Researcher: The target is a chorismate mutase related enzyme from Actinomycetes.

Target sequence: MDDTSGPITADTSEESTGTFPVDEPELVRLRAELDEIDRRFLEDIRARIDVCVRIAEVKRHRSIPMMQPQRVNLVQDRAEKFARSHGLSPDFLRRLYEVMIGETCRVEDLVIGTADDTNRATG

Starting minibinder: SDAEWMIANFRAMYAYLLEEGDYAEAREVDRLLRRFERLRARARRTGSPEARREAREAFRELFRFMRRFFRRRQELFLQ

A model of the two together, with the target as the first chain:
């Protein structure tokens, strides 16, 4: 009736050591380094957009055309040259700048489109 | 003024399109710019609310065209 044969504990076996894995110290340090790089990168993206918006506002205020042929492809060409010099993919950096320039254009359109155009269209 | 800025943009776009040989789009740029300039001149001359509304609508048409122009050209230059 009673099953009281007594539980047999794992006699000399240690408890599972797999429940508390040891963090690899080199990975912890590398992850922290990556996090700091990412922080700087994100801030530089924000700063880049801010400068581009201020440039667009200067052009508008000074009646300078938005198109400036001397600067066409300048940043993409610079990025590709940097890639070749540092063993990075030139195509990757070109595509990265395409994405950033597209977002910059979107933000610039919002800033310009929100100006009071009722009094400015006939000025 | 925004009007002077837009006129400068359209003149630059016109010159670019002529150099590229895109005469059809250059004519459209010229047509839009001339229409805006006429409506702007009338609005400045008369000051009537109707003339001002027409000039504002013409300006918005230029702005929409310019946004499309740069989106297409930016993609071309990036490739």
């Amino acid at each position: 009736m009673d099953d009281t044969s007594g539980p047999i504990t794992a006699d000399t076996s240690e408890e599972s050591t797999g429940t508390f894995p040891v963090d690899e110290p080199e990975l912890v340090r590398l992850r922290a380094e990556l996090d700091e790089i990412d922080r700087r990168f994100l801030e530089d993206i924000r700063a880049r957009i801010d400068v581009c918006v201020r440039i667009a506002e200067v052009k508008r205020h000074r009646s300078i055309p938005m198109m400036q042929p001397q600067r066409v492809n300048l940043v993409q060409d610079r990025a590709e040259k940097f890639a070749r010099s540092h063993g990075l993919s030139p195509d990757f950096l070109r595509r990265l700048y395409e994405v950033m320039i597209g977002e910059t254009c979107r933000v610039e359109d919002l800033v310009i489109g929100t100006a009071d155009d009722t009094n400015r269209a006939t000025g | 003024s925004d009007a002077e800025w837009m006129i400068a943009n359209f003149r630059a776009m016109y010159a670019y399109l002529l150099e590229e040989g895109d005469y059809a789009e250059a004519r459209e740029v010229d047509r839009l710019l001339r229409r805006f300039e006429r409506l702007r001149a009338r609005a400045r001359r008369t000051g009537s609310p109707e003339a001002r509304r027409e000039a504002r609508e013409a300006f918005r048409e230029l702005f929409r065209f310019m946004r499309r122009f740069f989106r297409r050209r930016q993609e071309l230059f990036l490739q």

All structures and binding changes here are computed predictions, not lab measurements.

Suppose someone puts Y16->L and Q79->K into this binder, our initial reference. Would that be a predicted upgrade for binding?

Modeller: No, a downgrade. L16 packs on target M67 as the tyrosine does, and K79 only grazes target E98, where the glutamine has no steady partner. Binder S1 loses its contact with target G123, but these small shifts don't clearly explain the decline.

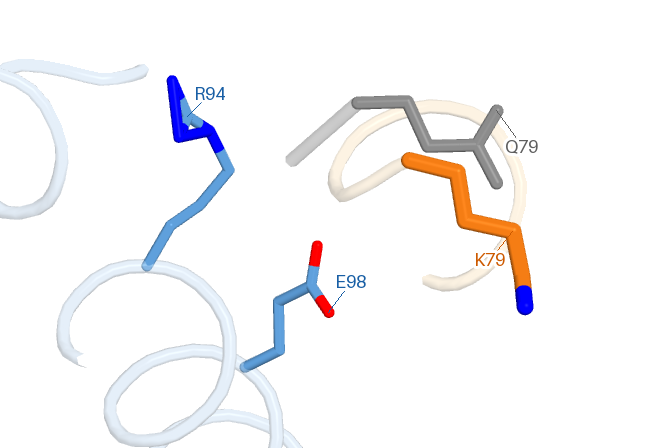
Q79->K near target R94 and E98, with the old side chain gray, the new one orange and target residues blue. Throughout, dashed lines are the polar contacts of just the one model drawn; the text goes by what most predictions agree on, which may be fewer bonds.

Researcher: Assuming a design with F36->I and Q79->Y were built, would it be expected to beat the reference?

Modeller: Probably not; it falls far short, with no reliable placement on the target. Neither original residue has a steady target contact, so the contacts offer no explanation.

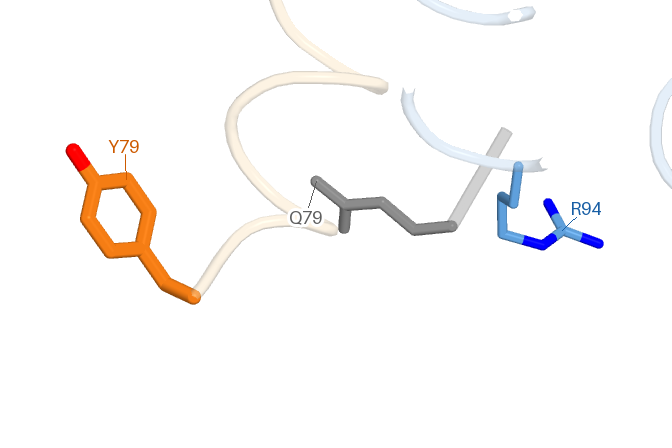
Q79->Y laid onto the reference pose, with target R94.

Researcher: Is a design with F63->N and Q79->N predicted to bind worse than the reference?

Modeller: No, far better, and it becomes the reference. In the binder's third helix, F63 packs on target I112 and G113, whereas N63 hydrogen-bonds to the I112 backbone. At the binder's tip, N79 now rests on target I55. Binder M66, R67 and F77 also gain packing on target I112. A smaller, polar residue at 63 may let that helix settle closer, though neither mutation can take the credit alone.

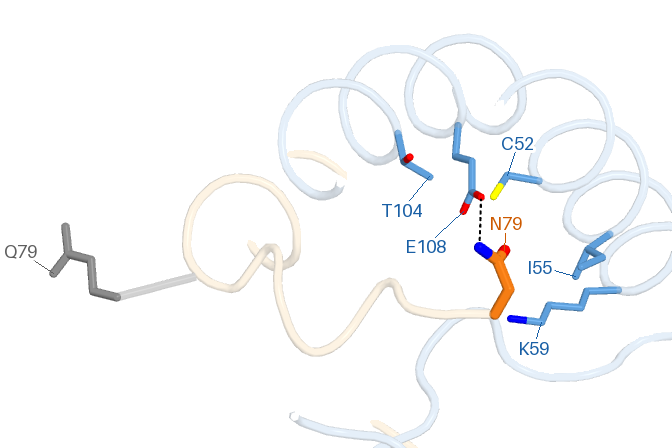
Q79->N, with the old binder laid onto the new pose, near target I55, K59 and E108.

Researcher: Suppose we swap in M13->I and L78->Q. Is that an upgrade in the predictions?

Modeller: Yes, and this design is the new reference. I13 keeps the methionine's packing on target M67. Q78 trades the leucine's contact with target I101 for a hydrogen bond to target Q76, which may suit a polar residue in this tail loop. Binder D2 gains target A115 and the D116 backbone, and binder W5 gains target K59. Meanwhile binder A12 leaves target M67, and binder F70 leaves target M66 and M67.

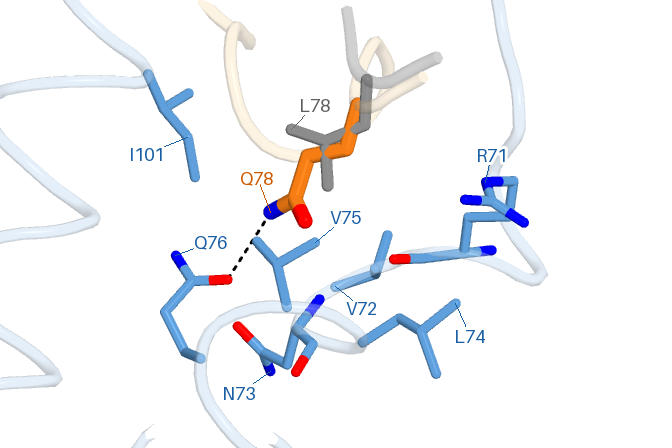
L78->Q among target V75, Q76 and I101.

Researcher: Would a design with Y16->W and S48->T be expected to outdo the reference?

Modeller: Probably not; they're about even, so the reference stands. Tryptophan covers target M67 and P69 just as tyrosine does, suggesting either ring serves. Binder position 48 sits in a loop with no steady target contact before or after.

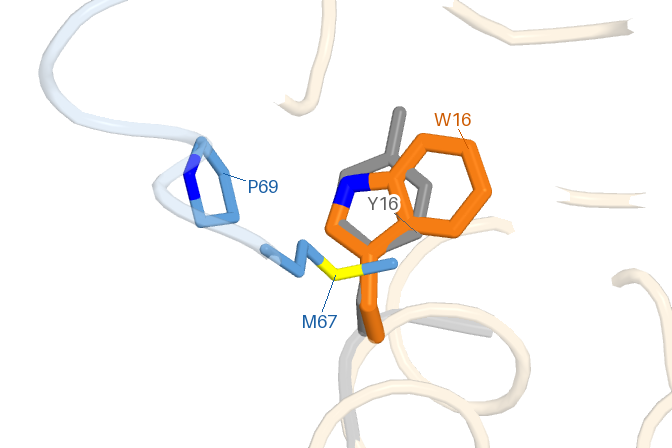
Y16->W beside target M67 and P69.

Researcher: Is the modelled binding worse with N9->L and N63->Y?

Modeller: Yes, far worse, and no dependable pose emerges. In the reference, N9 packs on target P65 and hydrogen-bonds to the target M66 backbone, while N63 bonds to the target I112 backbone. Leucine has no polar group to offer, and tyrosine is much longer than asparagine, so both bonds are probably at risk.

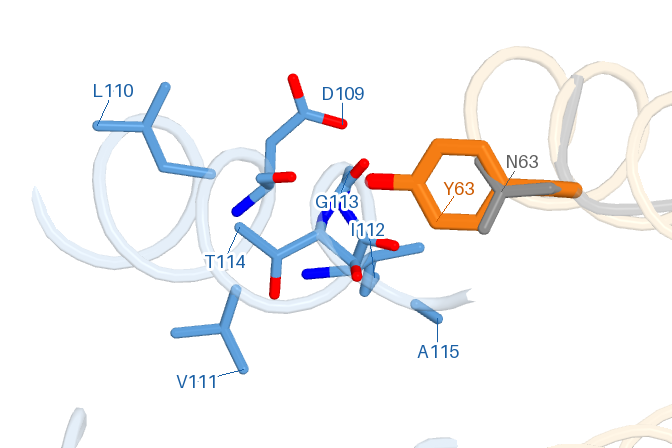
N63->Y laid onto the reference pose, near target I112 and G113.

Researcher: Suppose someone pairs Y16->W with F70->M. Would predicted binding improve?

Modeller: No, more of a wash, and neither is kept. W16 again lies on target M67 and P69. M70 retains the phenylalanine's packing on target E108, D109 and I112 but misses C105. A flexible hydrophobic side chain apparently fills this spot adequately.

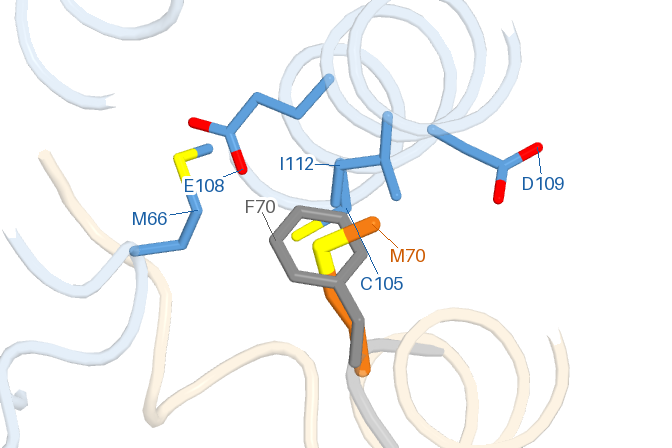
F70->M among target C105, E108, D109 and I112.

Researcher: If a design with D2->K and N9->L were built, should we expect it to beat the reference?

Modeller: Probably not; it falls far short, without a trustworthy pose. Binder D2 forms a salt bridge with target R60, packs on A115 and bonds to the backbone of D116, despite sharing that residue's charge. Lysine would put a positive charge beside R60. L9 again removes the amide that bonds to target M66, so either mutation could be responsible.

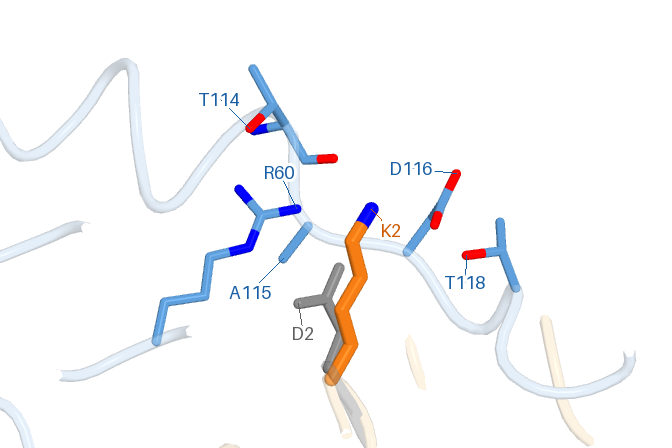
D2->K laid onto the reference pose, near target R60, A115 and D116.

Researcher: Does a design with R67->K and F70->Y come out worse in predicted binding?

Modeller: Yes, worse. Binder R67 makes a salt bridge with target D109 and packs on I112 and G113, but lysine only brushes D109. Y70 packs on target M66, C105 and I112 and hydrogen-bonds to E108, though it loses the phenylalanine's contact with D109. Binder Q78 and N79 pick up target V72 and C52, while binder D2 and F59 lose contacts around target D116. Positive charge alone may not replace arginine's reach and broad tip.

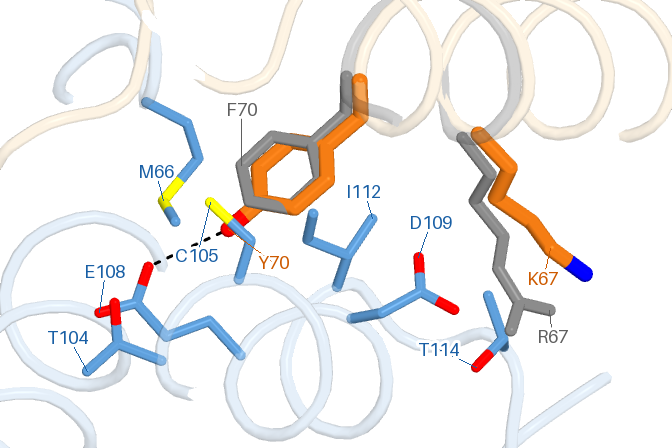
F70->Y and R67->K near target E108, D109 and I112.

Researcher: Suppose I13->Y and F36->L go in. Is that a predicted upgrade?

Modeller: No, a large downgrade, with the binder's placement uncertain. I13 packs on target M67, and tyrosine may be too bulky where methionine and isoleucine both fit. F36, in the binder's second helix, hardly reaches target D117, so any effect there may involve the binder's own fold.

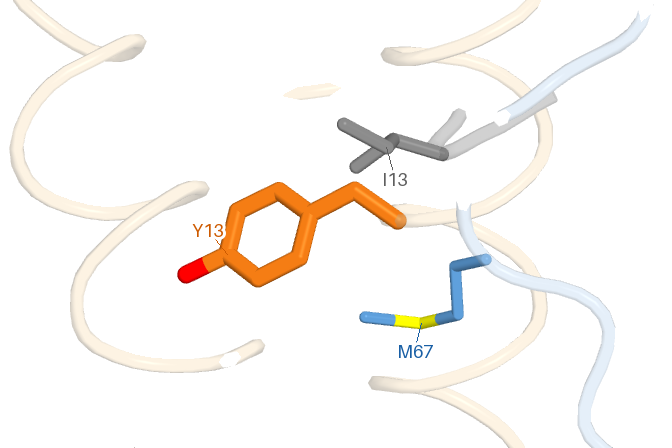
I13->Y beside target M67.

Researcher: Would a design with N9->D and E75->Q be expected to bind better than the reference?

Modeller: Probably not; it falls far behind and has no convincing pose. Binder E75 only skims target V72, so N9 is the likelier cause. Aspartate has nearly asparagine's shape but lacks its hydrogen-bond donor. Like leucine, it could not donate to the target M66 backbone.

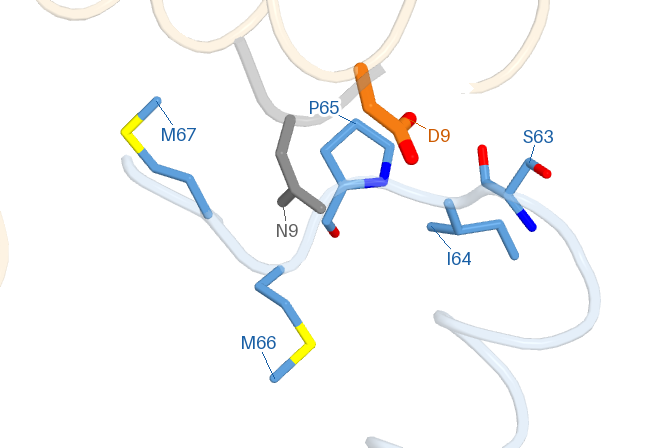
N9->D laid onto the reference pose, near target P65 and M66.

Researcher: Is a design with D2->R and N63->M worse in the predictions?

Modeller: Yes, far worse, and its binding arrangement is unresolved. Arginine would face target R60 with a like charge instead of forming a salt bridge. Methionine cannot reproduce the asparagine's hydrogen bond to the target I112 backbone. Either loss could matter.

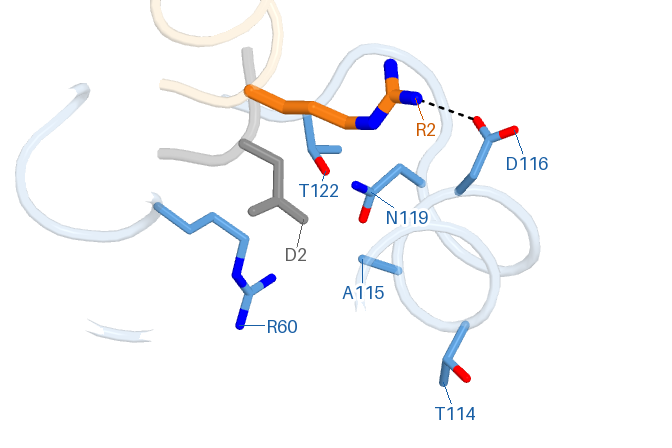
D2->R near target R60, A115 and D116.

Researcher: Suppose someone swaps in Q78->D and N79->S. Would modelled binding go up?

Modeller: No, it goes down. D78 gives up the hydrogen bond to target Q76 and only brushes target Q68 and T104. In the reference, N79 packs on target I55, hydrogen-bonds to K59 and E108, and uses its backbone to bond to target R71. Serine keeps just a faint contact with that arginine. The shorter side chains probably cannot reach their partners.

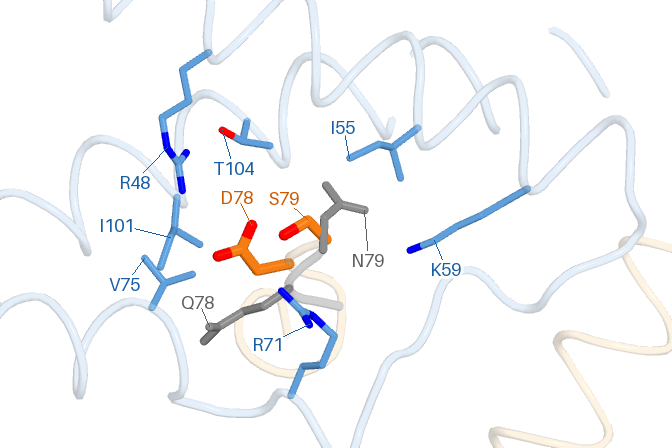
Q78->D and N79->S near target I55, K59, R71 and T104.

Researcher: Assuming a design with R67->K and L76->W were made, would it be predicted to surpass the reference?

Modeller: Probably not; it falls far short. K67 still touches target I112 but loses the D109 salt bridge. Binder L76 packs on target M67 and P69 and pairs backbone to backbone with Q68, whereas tryptophan contacts only target M66. Binder D2 gains a salt bridge to target R120 and binder R44 bonds to target G123, but binder D2, W5 and I13 lose target D116, K59 and M67, respectively. The large ring may dislodge the tail loop.

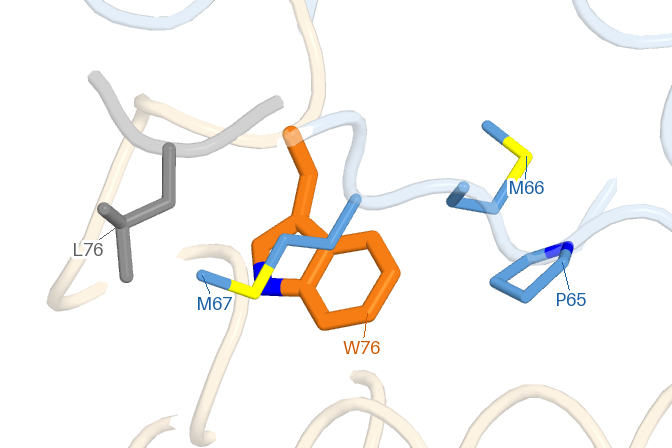
L76->W, with the old binder laid onto the new pose, near target P65, M66 and M67.

Researcher: Is predicted binding poorer with D2->Q and N79->F?

Modeller: Yes, much poorer. Q2 still packs on target R60 and A115, but without the salt bridge or the bond to D116. F79 packs on target C52, I55 and T104 and keeps its backbone bond to target R71, yet loses the hydrogen bonds to K59 and E108. Binder N63 touches target D116 instead of bonding to I112, and binder F59 leaves target D116 and D117. The added packing apparently cannot offset these losses.

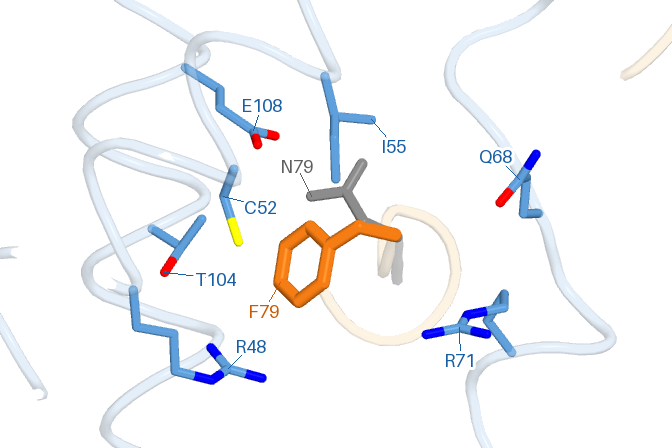
N79->F among target C52, I55, T104 and E108.

Researcher: Suppose we introduce W5->F and R67->H. Would that be a predicted improvement?

Modeller: No, a steep decline, with no reliable pose. Binder W5 nestles among target K59, R60, S63, M66, I112 and A115 and hydrogen-bonds to the I64 backbone. Phenylalanine is smaller and lacks the ring NH for that bond. Histidine is short and mostly neutral, so it is unlikely to keep the salt bridge to target D109.

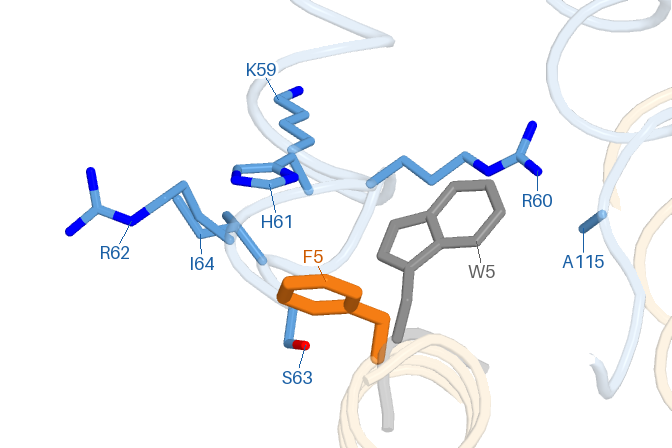
W5->F laid onto the reference pose, near target K59, R60, S63 and I64.

Researcher: Would a design with E4->F and F59->S be expected to beat the reference?

Modeller: Probably not; it trails by a wide margin and cannot be placed with confidence. Binder E4 only grazes target S63, but binder F59 lies across target A115, D116 and D117. Serine would remove most of that surface, making it the more plausible cause.

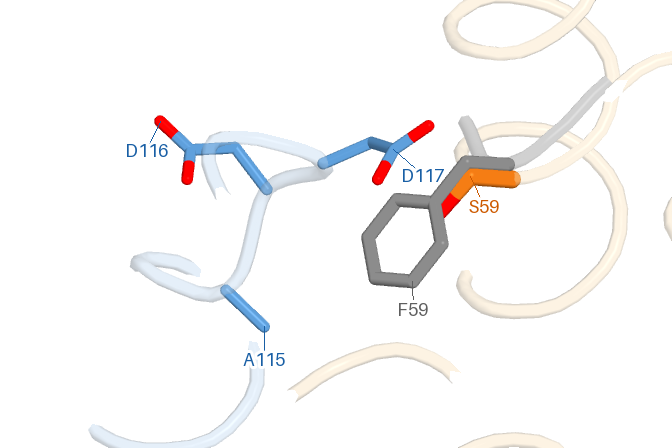
F59->S laid onto the reference pose, with target A115, D116 and D117.

Researcher: Is a design with R71->I and N79->Y a weaker binder in the predictions?

Modeller: Yes, weaker. Binder I71 still packs on target D109 but cannot form the arginine's salt bridge. Y79 retains target I55 while losing the hydrogen bonds to target K59, E108 and R71. Binder N9 also slips off target P65. At both mutated positions, packing alone seems a poor substitute for polar partners.

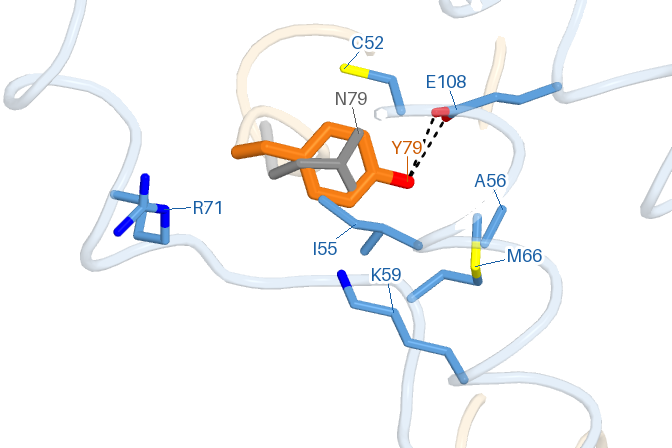
N79->Y near target I55, K59, R71 and E108.

Researcher: Suppose someone swaps in E4->D and R67->P. Would that be an upgrade in predicted binding?

Modeller: No, a large downgrade, with no credible pose. Position 4 has only a marginal contact with target S63 in the reference. Proline removes the charge that pairs with target D109 and probably disrupts the binder's third helix.

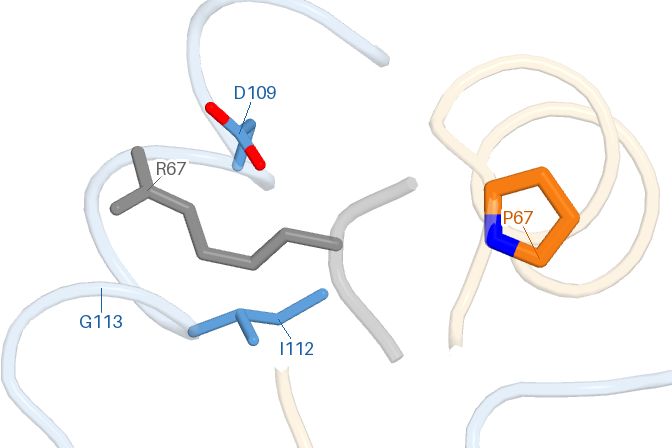
R67->P laid onto the reference pose, with target D109, I112 and G113.

Researcher: Which design is best overall, and what does this target want?

Modeller: The one carrying M13->I, F63->N, L78->Q and Q79->N. It is predicted to bind far better than the start, with a confidently modelled interface.

Its sequence is: SDAEWMIANFRAIYAYLLEEGDYAEAREVDRLLRRFERLRARARRTGSPEARREAREAFRELNRFMRRFFRRRQELFQN

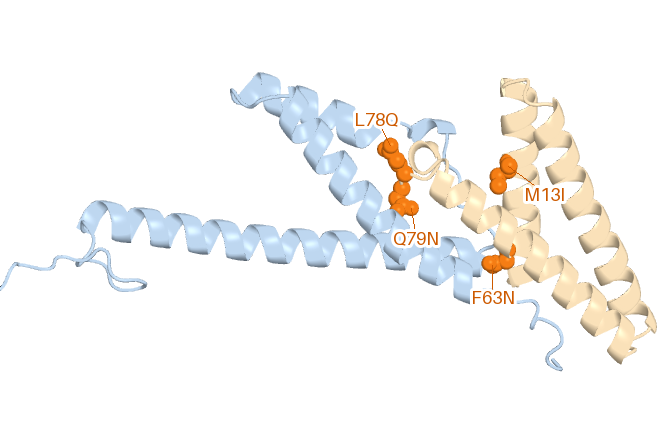
The whole final complex, with the target pale blue, the binder pale orange and side chains that differ from the start as orange spheres.

Modeller: Mutations came in pairs, so individual preferences are inferences. In the binder's first helix, the predictions favor an acid at 2 facing target R60, and W5 and N9 bonding to the backbone of the target's I64 and M66. They also favor an aliphatic side chain at 13 and a large ring at 16 over target M67.

In the third helix, they favor F59 against target A115 to D117, N63 bonding to the target I112 backbone, and arginines at 67 and 71 for target D109. Position 70 accepts phenylalanine or methionine. In the tail, they favor L76 on target M67 and P69, Q78 reaching target Q76, and N79 linking target K59 and E108.

They argue against a positive charge at binder position 2, losing the donors at 5 or 9, shortening R67, and placing bulky hydrophobic side chains at 63 or 79, where small amides make the hydrogen bonds.